User: How can a small helical protein grip a surface where greasy and aromatic side chains lie among polar groups on strands and loops? My target is the But2 C-terminal domain-containing protein from Fusarium, possibly just one domain of it.

Target: MRFSVNSLALFLLSSQAGFALAGLCRPSTTTTAAATTTTTSVPEGTPIVAVLSDGRVVNTYLNGLFLSDQGDTPATFILEPSTGRLTTTVGGTKYYLQTVIPLGPQLSFQFDTYQNIANNQYRYFVKCDVVAGFLSCASESGSTPIYWHIESNNIFYGNENVLTDVTTAQFRFQ

Starting minibinder: MAKELLEKALEILEEALEKGDLSKFFEAYFFIFNEVTKYIDDDDFFEFNREYNDMFDEYRKRR

This is the structural model for those sequences.
């Protein structure tokens, strides 16, 4: 017998506190492990700015596992050389930009660990290339370019189309 | 039953959109995806994602 609907509903209700889990609680564990190694192999990334269709150029930040135009310290990113996968490191933990397999033009994005993405049959890494100075990104599940947008919620999101009633964003390394 | 679980999940997404809270809508999608997909088959997952897209499209049409 599978997990009951009541148990899921109770779990979903309690998980509003669990959304903070997407925050940076894991860095302390990773930091301890990283402190015992002598590696310098985790390079500092480069900030990305968003050039917005409204004329602004803004820094990018992580709000939990989402890209945001609001924050304290700009996030830094690395395109993984062998794959083109977009990565960021927070508290010694490496995160990859991912999407869920799309069944329509509205895409779902967040950063997550390699293992969480690789172990889920519906998740795909996002890979990017630098084209004319800007990031050109697509899910590894397909070749359709991702068009970035932002609204009053301060979270960047992607769609397979350019949405004409929304501010669009083009990302570039600083 | 998986259908009841799917219906409850879609209600949470609809409530976020009724409030106009796109950040909560996207956050809730990933939370539900991580917790609900453990208990549903591929057909139910594809239906969930189609409904997610339909909700977003309807939200945008009303703006």

Expert: It needs to cover the greasy patches while giving buried polar groups hydrogen-bond partners. All structures and outcomes here are computed, not measured.

User: What happens with N34F, N53H and R63F together?

Expert: This mutant is expected to be a weaker binder. Originally, binder Asn34 hydrogen-bonds to target Arg123, Asn53 to the target's Gln106 backbone, and Arg63 pairs with target Glu151. Rings may suit these polar partners poorly, but no reliable pose emerges and no substitution can be singled out.

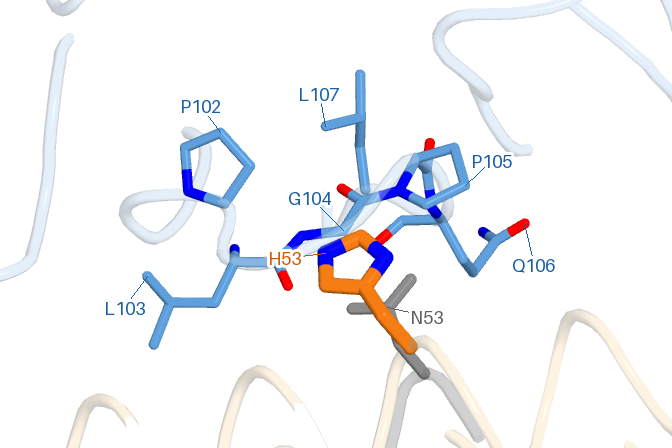
N53H overlaid on the earlier pose near target Gly104 and Gln106, with old side chains gray, new ones orange and target residues blue. Each close-up shows one of several predicted models, with close polar atoms joined by dashes; the text goes by what most predictions agree on, which may be fewer bonds.

User: And F46I, in helix 3?

Expert: Predicted binding is about the same. Phe46 lies against target Leu103 and Tyr122, and isoleucine keeps only Leu103, so the ring seems dispensable.

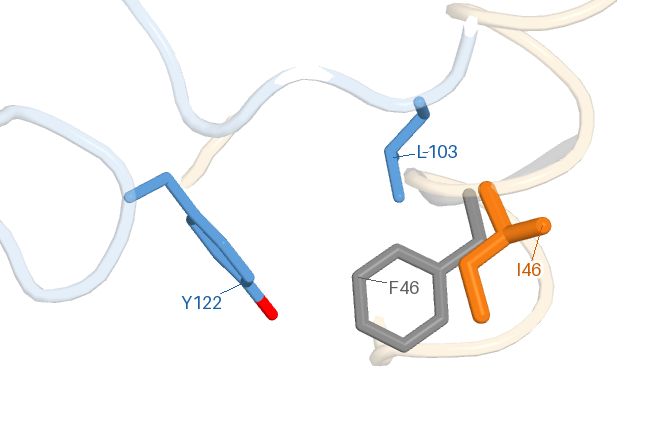
F46I beside target Leu103 and Tyr122.

User: What about Y39W, in the loop after helix 2?

Expert: No real change is expected. Tyr39 rests on target Phe3 while tryptophan finds no lasting partner, suggesting that contact matters little.

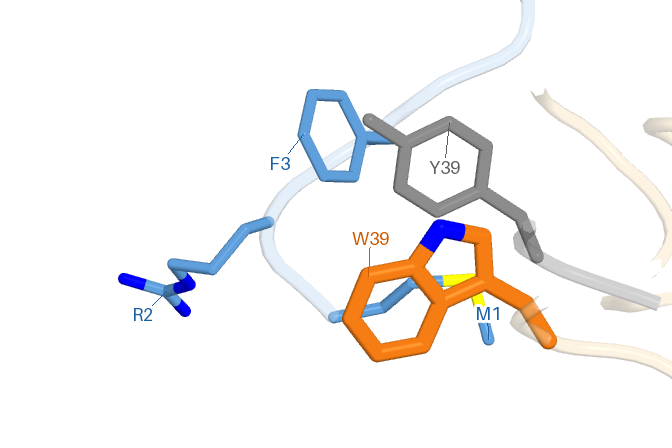
Y39W near target Met1, Arg2 and Phe3.

User: What does F31V do in helix 2?

Expert: It leaves predicted binding essentially level. Valine gives up Phe31's packing on target Phe11 and Leu12, while binder Thr37 picks up target Tyr122.

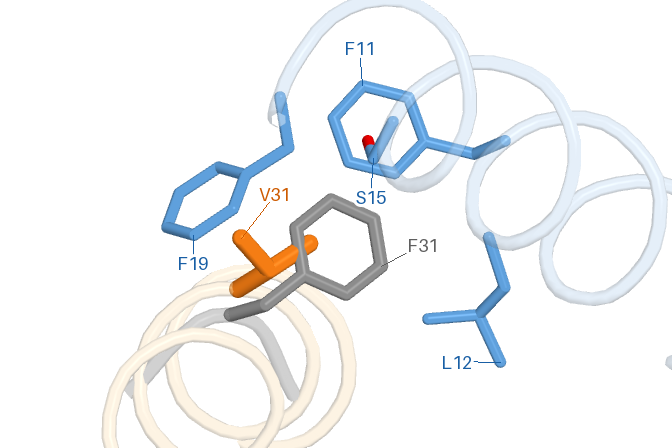
F31V near target Phe11 and Leu12.

User: And L22A, in the same helix?

Expert: A weaker binder is expected. Leu22 packs against target Asn153, and with alanine the complex cannot be placed confidently. A methyl group is probably too short to cover that spot.

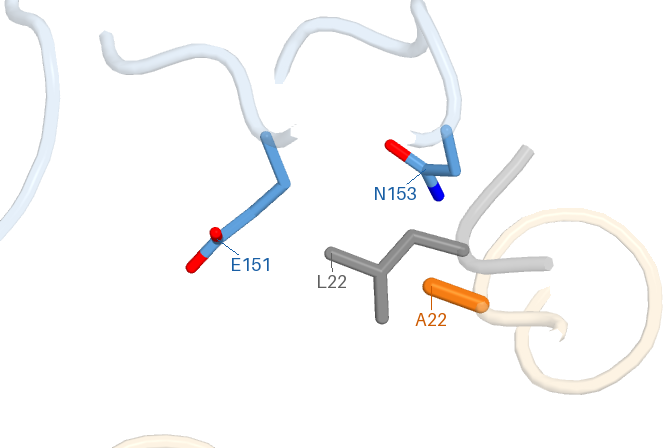
L22A near target Glu151 and Asn153.

User: How about L5V, L22S and K24R?

Expert: This too is expected to be a weaker binder, without a dependable pose. Binder Leu5 and Lys24 have no steady target partners to lose. Shortening Leu22 is the likeliest cause, given the alanine result, though it is not isolated here.

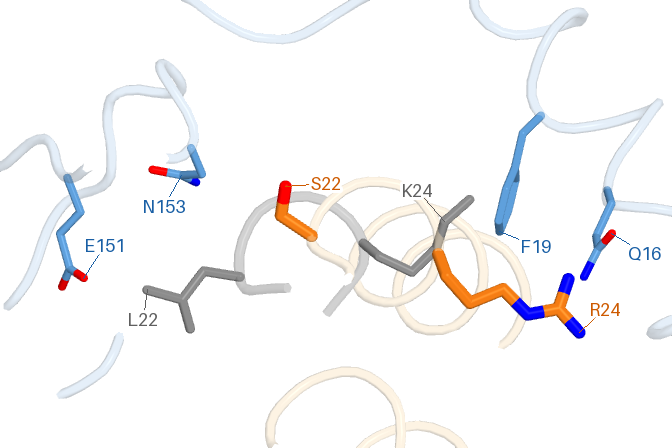
L22S and K24R overlaid on the earlier pose near target Gln16, Phe19, Glu151 and Asn153.

User: What about E27K, F30W and T37S?

Expert: The mutant is expected to be a stronger binder and becomes the current lead, carrying all three forward. Like Phe30, Trp30 packs on target Phe66, Val100, Ser108, Phe109 and Gln110, but it also reaches Gln98 and Thr99 and hydrogen-bonds to Ser108. A broad ring with an NH donor plausibly suits this partly polar surface. Lys27 retains the Phe66 contact and adds a hydrogen bond to target Asn63. Ser37 bonds to target Asn120, where threonine had no steady partner. The credit cannot be divided.

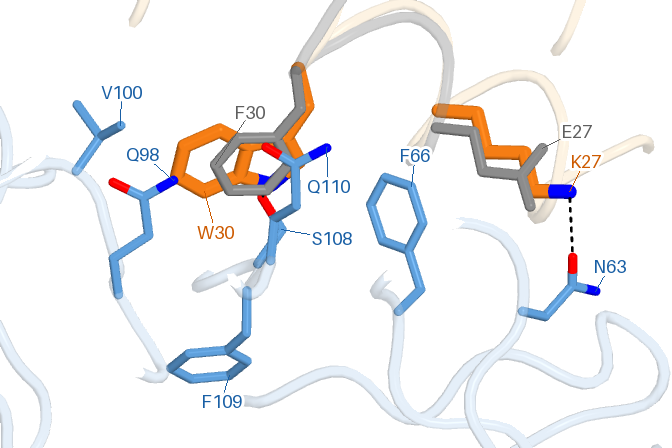
F30W and E27K among target Asn63, Phe66, Gln98, Val100 and Ser108.

User: On that lead, what do I40M, D41A and F56W do?

Expert: A far weaker binder is expected, with no trustworthy pose. In the lead, loop residues Ile40 and Asp41 only graze target Tyr122, while Phe56 packs against target Gln106 and Tyr157. Tryptophan might crowd that space, but the loop substitutions could also be responsible.

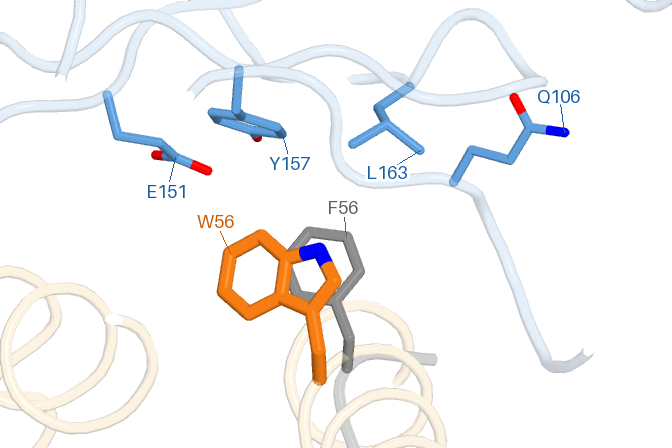
F56W near target Gln106, Tyr157 and Leu163.

User: And N53S, in helix 3?

Expert: It is expected to be a weaker binder. Asn53 packs on target Gly104 and hydrogen-bonds to the Gln106 backbone. Serine merely brushes Pro105 and Gln106, and the pose moves, suggesting it is too short to hold this target loop.

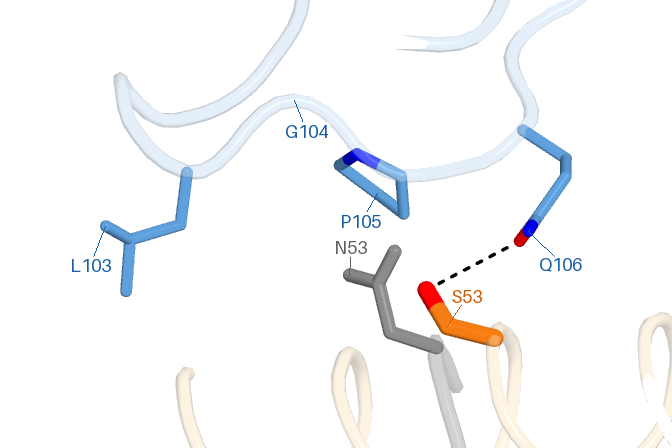
N53S beside target Gly104, Pro105 and Gln106.

User: What about D57E, a turn further along?

Expert: The prediction is a weaker binder. Asp57 has no steady partner, and glutamate only skims target Gln106. Binder Asn53 loses its backbone bond to that residue and Trp30 loses target Thr99, so the effect may be indirect.

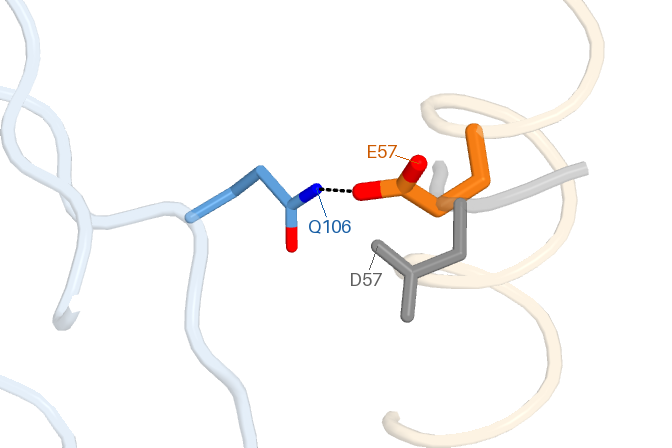
D57E near target Gln106.

User: And R63H, at the binder's C-terminus?

Expert: Expect a weaker binder. Either side chain only grazes target Asp165, but binder Arg60 loses its salt bridge there and Trp30 loses target Thr99. Removing positive charge near an acidic patch may contribute.

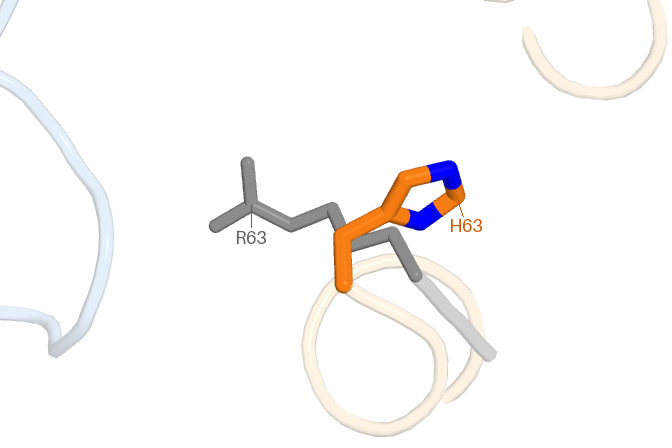
R63H with the old binder overlaid on the new pose and no target residue close enough to draw.

User: How do A16I, W30K and S37T fare?

Expert: Together they are expected to make a far weaker binder, with no credible pose. Ala16 has no steady target contact, while Ser37 bonds to target Asn120. The main suspect is W30K, since a flexible, charged chain can hardly replace a ring spread across target Phe66, Val100 and their neighbours.

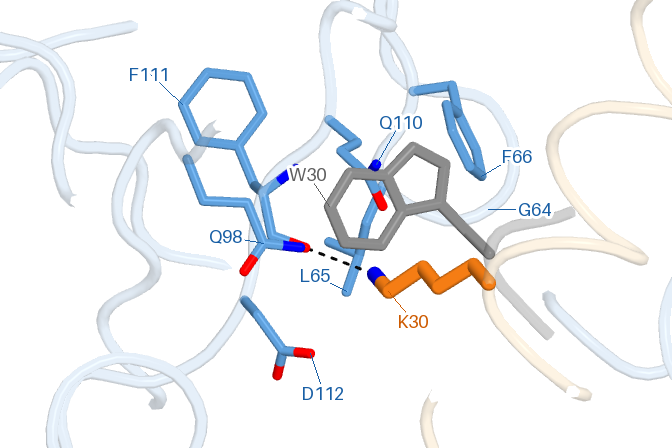
W30K near target Phe66, Gln98 and Gln110.

User: What does R60K do in helix 3?

Expert: It is expected to be a weaker binder. Arg60 packs on target Leu163 and pairs with Asp165, whereas lysine pairs with Glu151 instead. Binder Trp30 also loses packing on target Thr99, Ser108 and Phe109. Positive charge alone appears insufficient here.

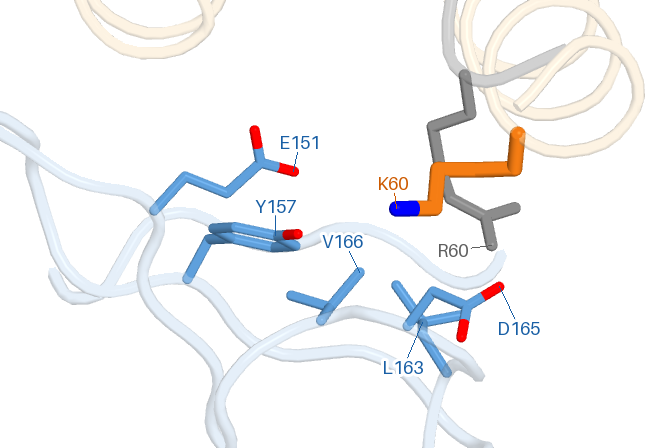
R60K among target Glu151, Leu163 and Asp165.

User: And N34D, in helix 2?

Expert: A weaker binder is predicted. Asn34 hydrogen-bonds to target Gln110 and Arg123. Aspartate forms a salt bridge with Arg123 but drops Gln110, the pose shifts, and binder Asn53 loses its backbone bond. The neutral amide, which can both donate and accept, seems the better fit.

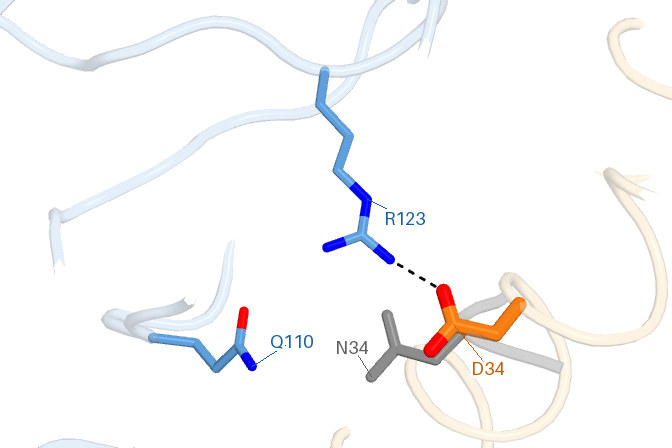
N34D beside target Gln110 and Arg123.

User: What about L6I, A16I and S37T?

Expert: This mutant is expected to be a weaker binder. Binder positions 6 and 16 lack steady target contacts before and after. Thr37 trades serine's bond to target Asn120 for packing on Tyr122, while Trp30 loses target Thr99 and Phe109. No single cause is isolated, but a pose survives with A16I and S37T, which supports suspecting W30K earlier.

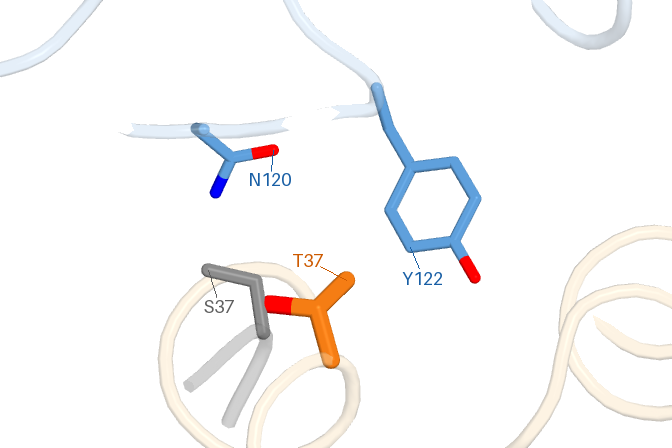
S37T near target Asn120 and Tyr122.

User: What happens with R60Y?

Expert: It is expected to be a far stronger binder and becomes the current lead. Tyrosine gives up arginine's salt bridge to target Asp165, keeps Leu163, adds Val166 and hydrogen-bonds to the Thr164 backbone. Binder Phe56 also gains target Leu163, and Tyr52 bonds to the target's Leu107 backbone. This loop apparently suits a polar-tipped ring that covers its greasy side chains better than it suits a charge.

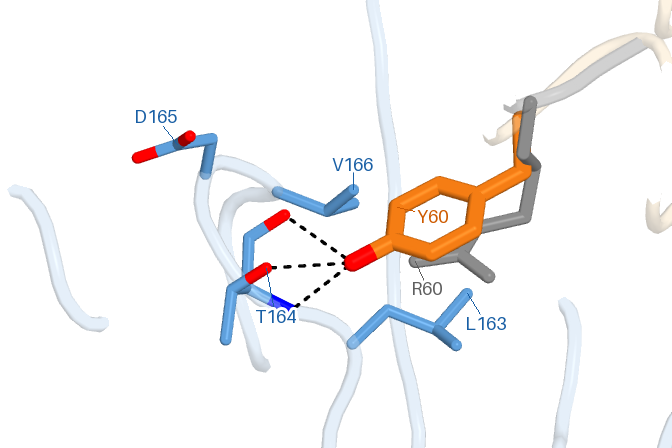
R60Y against target Leu163, Thr164, Asp165 and Val166.

User: On this lead, how about I12E, W30Y and F31L?

Expert: The expectation is a far weaker binder. Tyr30 keeps target Phe66 and Gln110 and hydrogen-bonds to Asp112 and Arg123, but abandons Gln98, Thr99, Val100, Ser108 and Phe109 as the pose shifts. Glu12 and Leu31 touch target Val5 and Ala9 respectively, where their predecessors had no steady partners. Losing tryptophan's coverage is a plausible cause, though burying a charge at position 12 could also hurt.

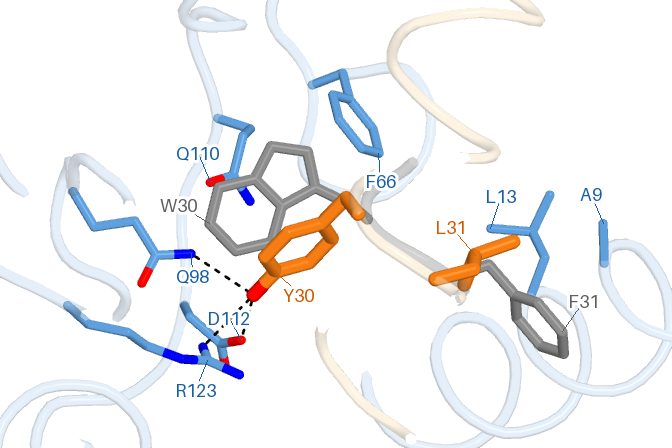
W30Y and F31L near target Ala9, Phe66, Gln110, Asp112 and Arg123.

User: And D42P, at the start of helix 3?

Expert: Predicted binding hardly changes, so the lead stays. Proline replaces Asp42's hydrogen bond to target Tyr122 with packing, and binder Ile40's backbone bonds to that tyrosine instead. Helix starts often tolerate proline.

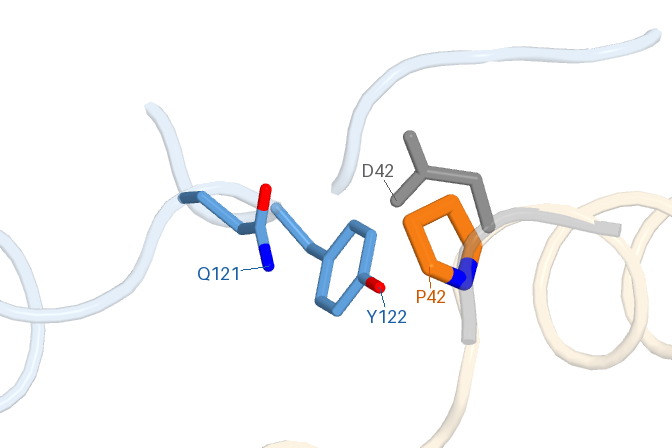
D42P beside target Gln121 and Tyr122.

User: What does D57E do now, with Tyr60 present?

Expert: Here it is expected to be a far weaker binder. Neither acid holds a steady target contact, yet binder Tyr29 loses target Val100 and Ser108, and Trp30 loses Thr99. The local contacts do not explain so large a drop.

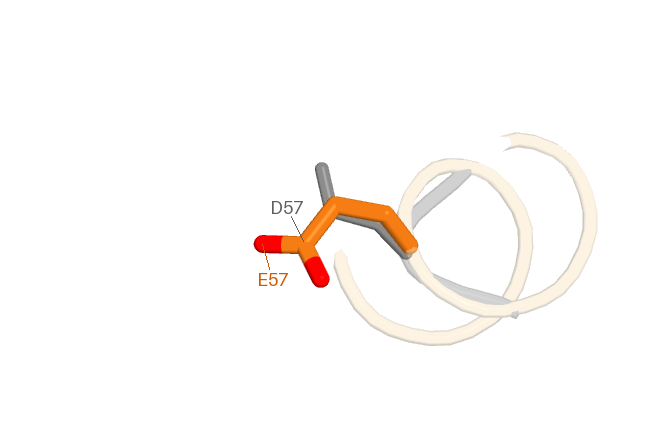
D57E with no target residue close enough to draw.

User: Which design is best overall?

Expert: The lead carrying E27K, F30W, T37S and R60Y, which is expected to be a far stronger binder than the start and has a confidently modelled interface.

Its sequence: MAKELLEKALEILEEALEKGDLSKFFKAYWFIFNEVSKYIDDDDFFEFNREYNDMFDEYYKRR

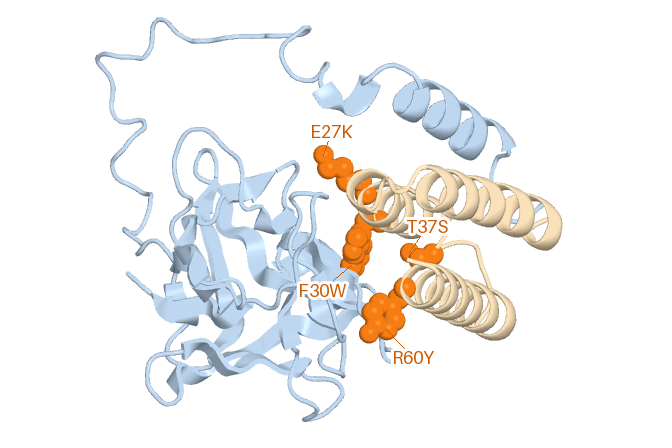
The final complex, with the target pale blue, the binder pale orange and side chains that differ from the start as orange spheres.

User: So what does this target want from a binder?

Expert: The predictions favor aromatics with hydrogen-bonding groups: binder Tyr60 against the target's Leu163 to Val166 loop and, on evidence from combined substitutions, Trp30 across target Phe66, Val100 and their neighbours. They also favor leucine's bulk at binder position 22 and neutral amides at 34 and 53, facing target Arg123 and the Gln106 backbone. Binder Tyr29, Phe33, Phe45, Tyr52 and Phe56 supply further modelled packing, and Lys27 bonds to target Asn63, though none is tested alone.

Binder positions 31, 39, 42 and 46 tolerate the substitutions tried. The predictions argue against shortening Leu22 or Asn53, replacing Trp30, or placing aspartate at 34, glutamate at 57, lysine at 60 or histidine at 63. Here they favor close packing with well-placed hydrogen bonds over a new salt bridge that unsettles the rest of the interface.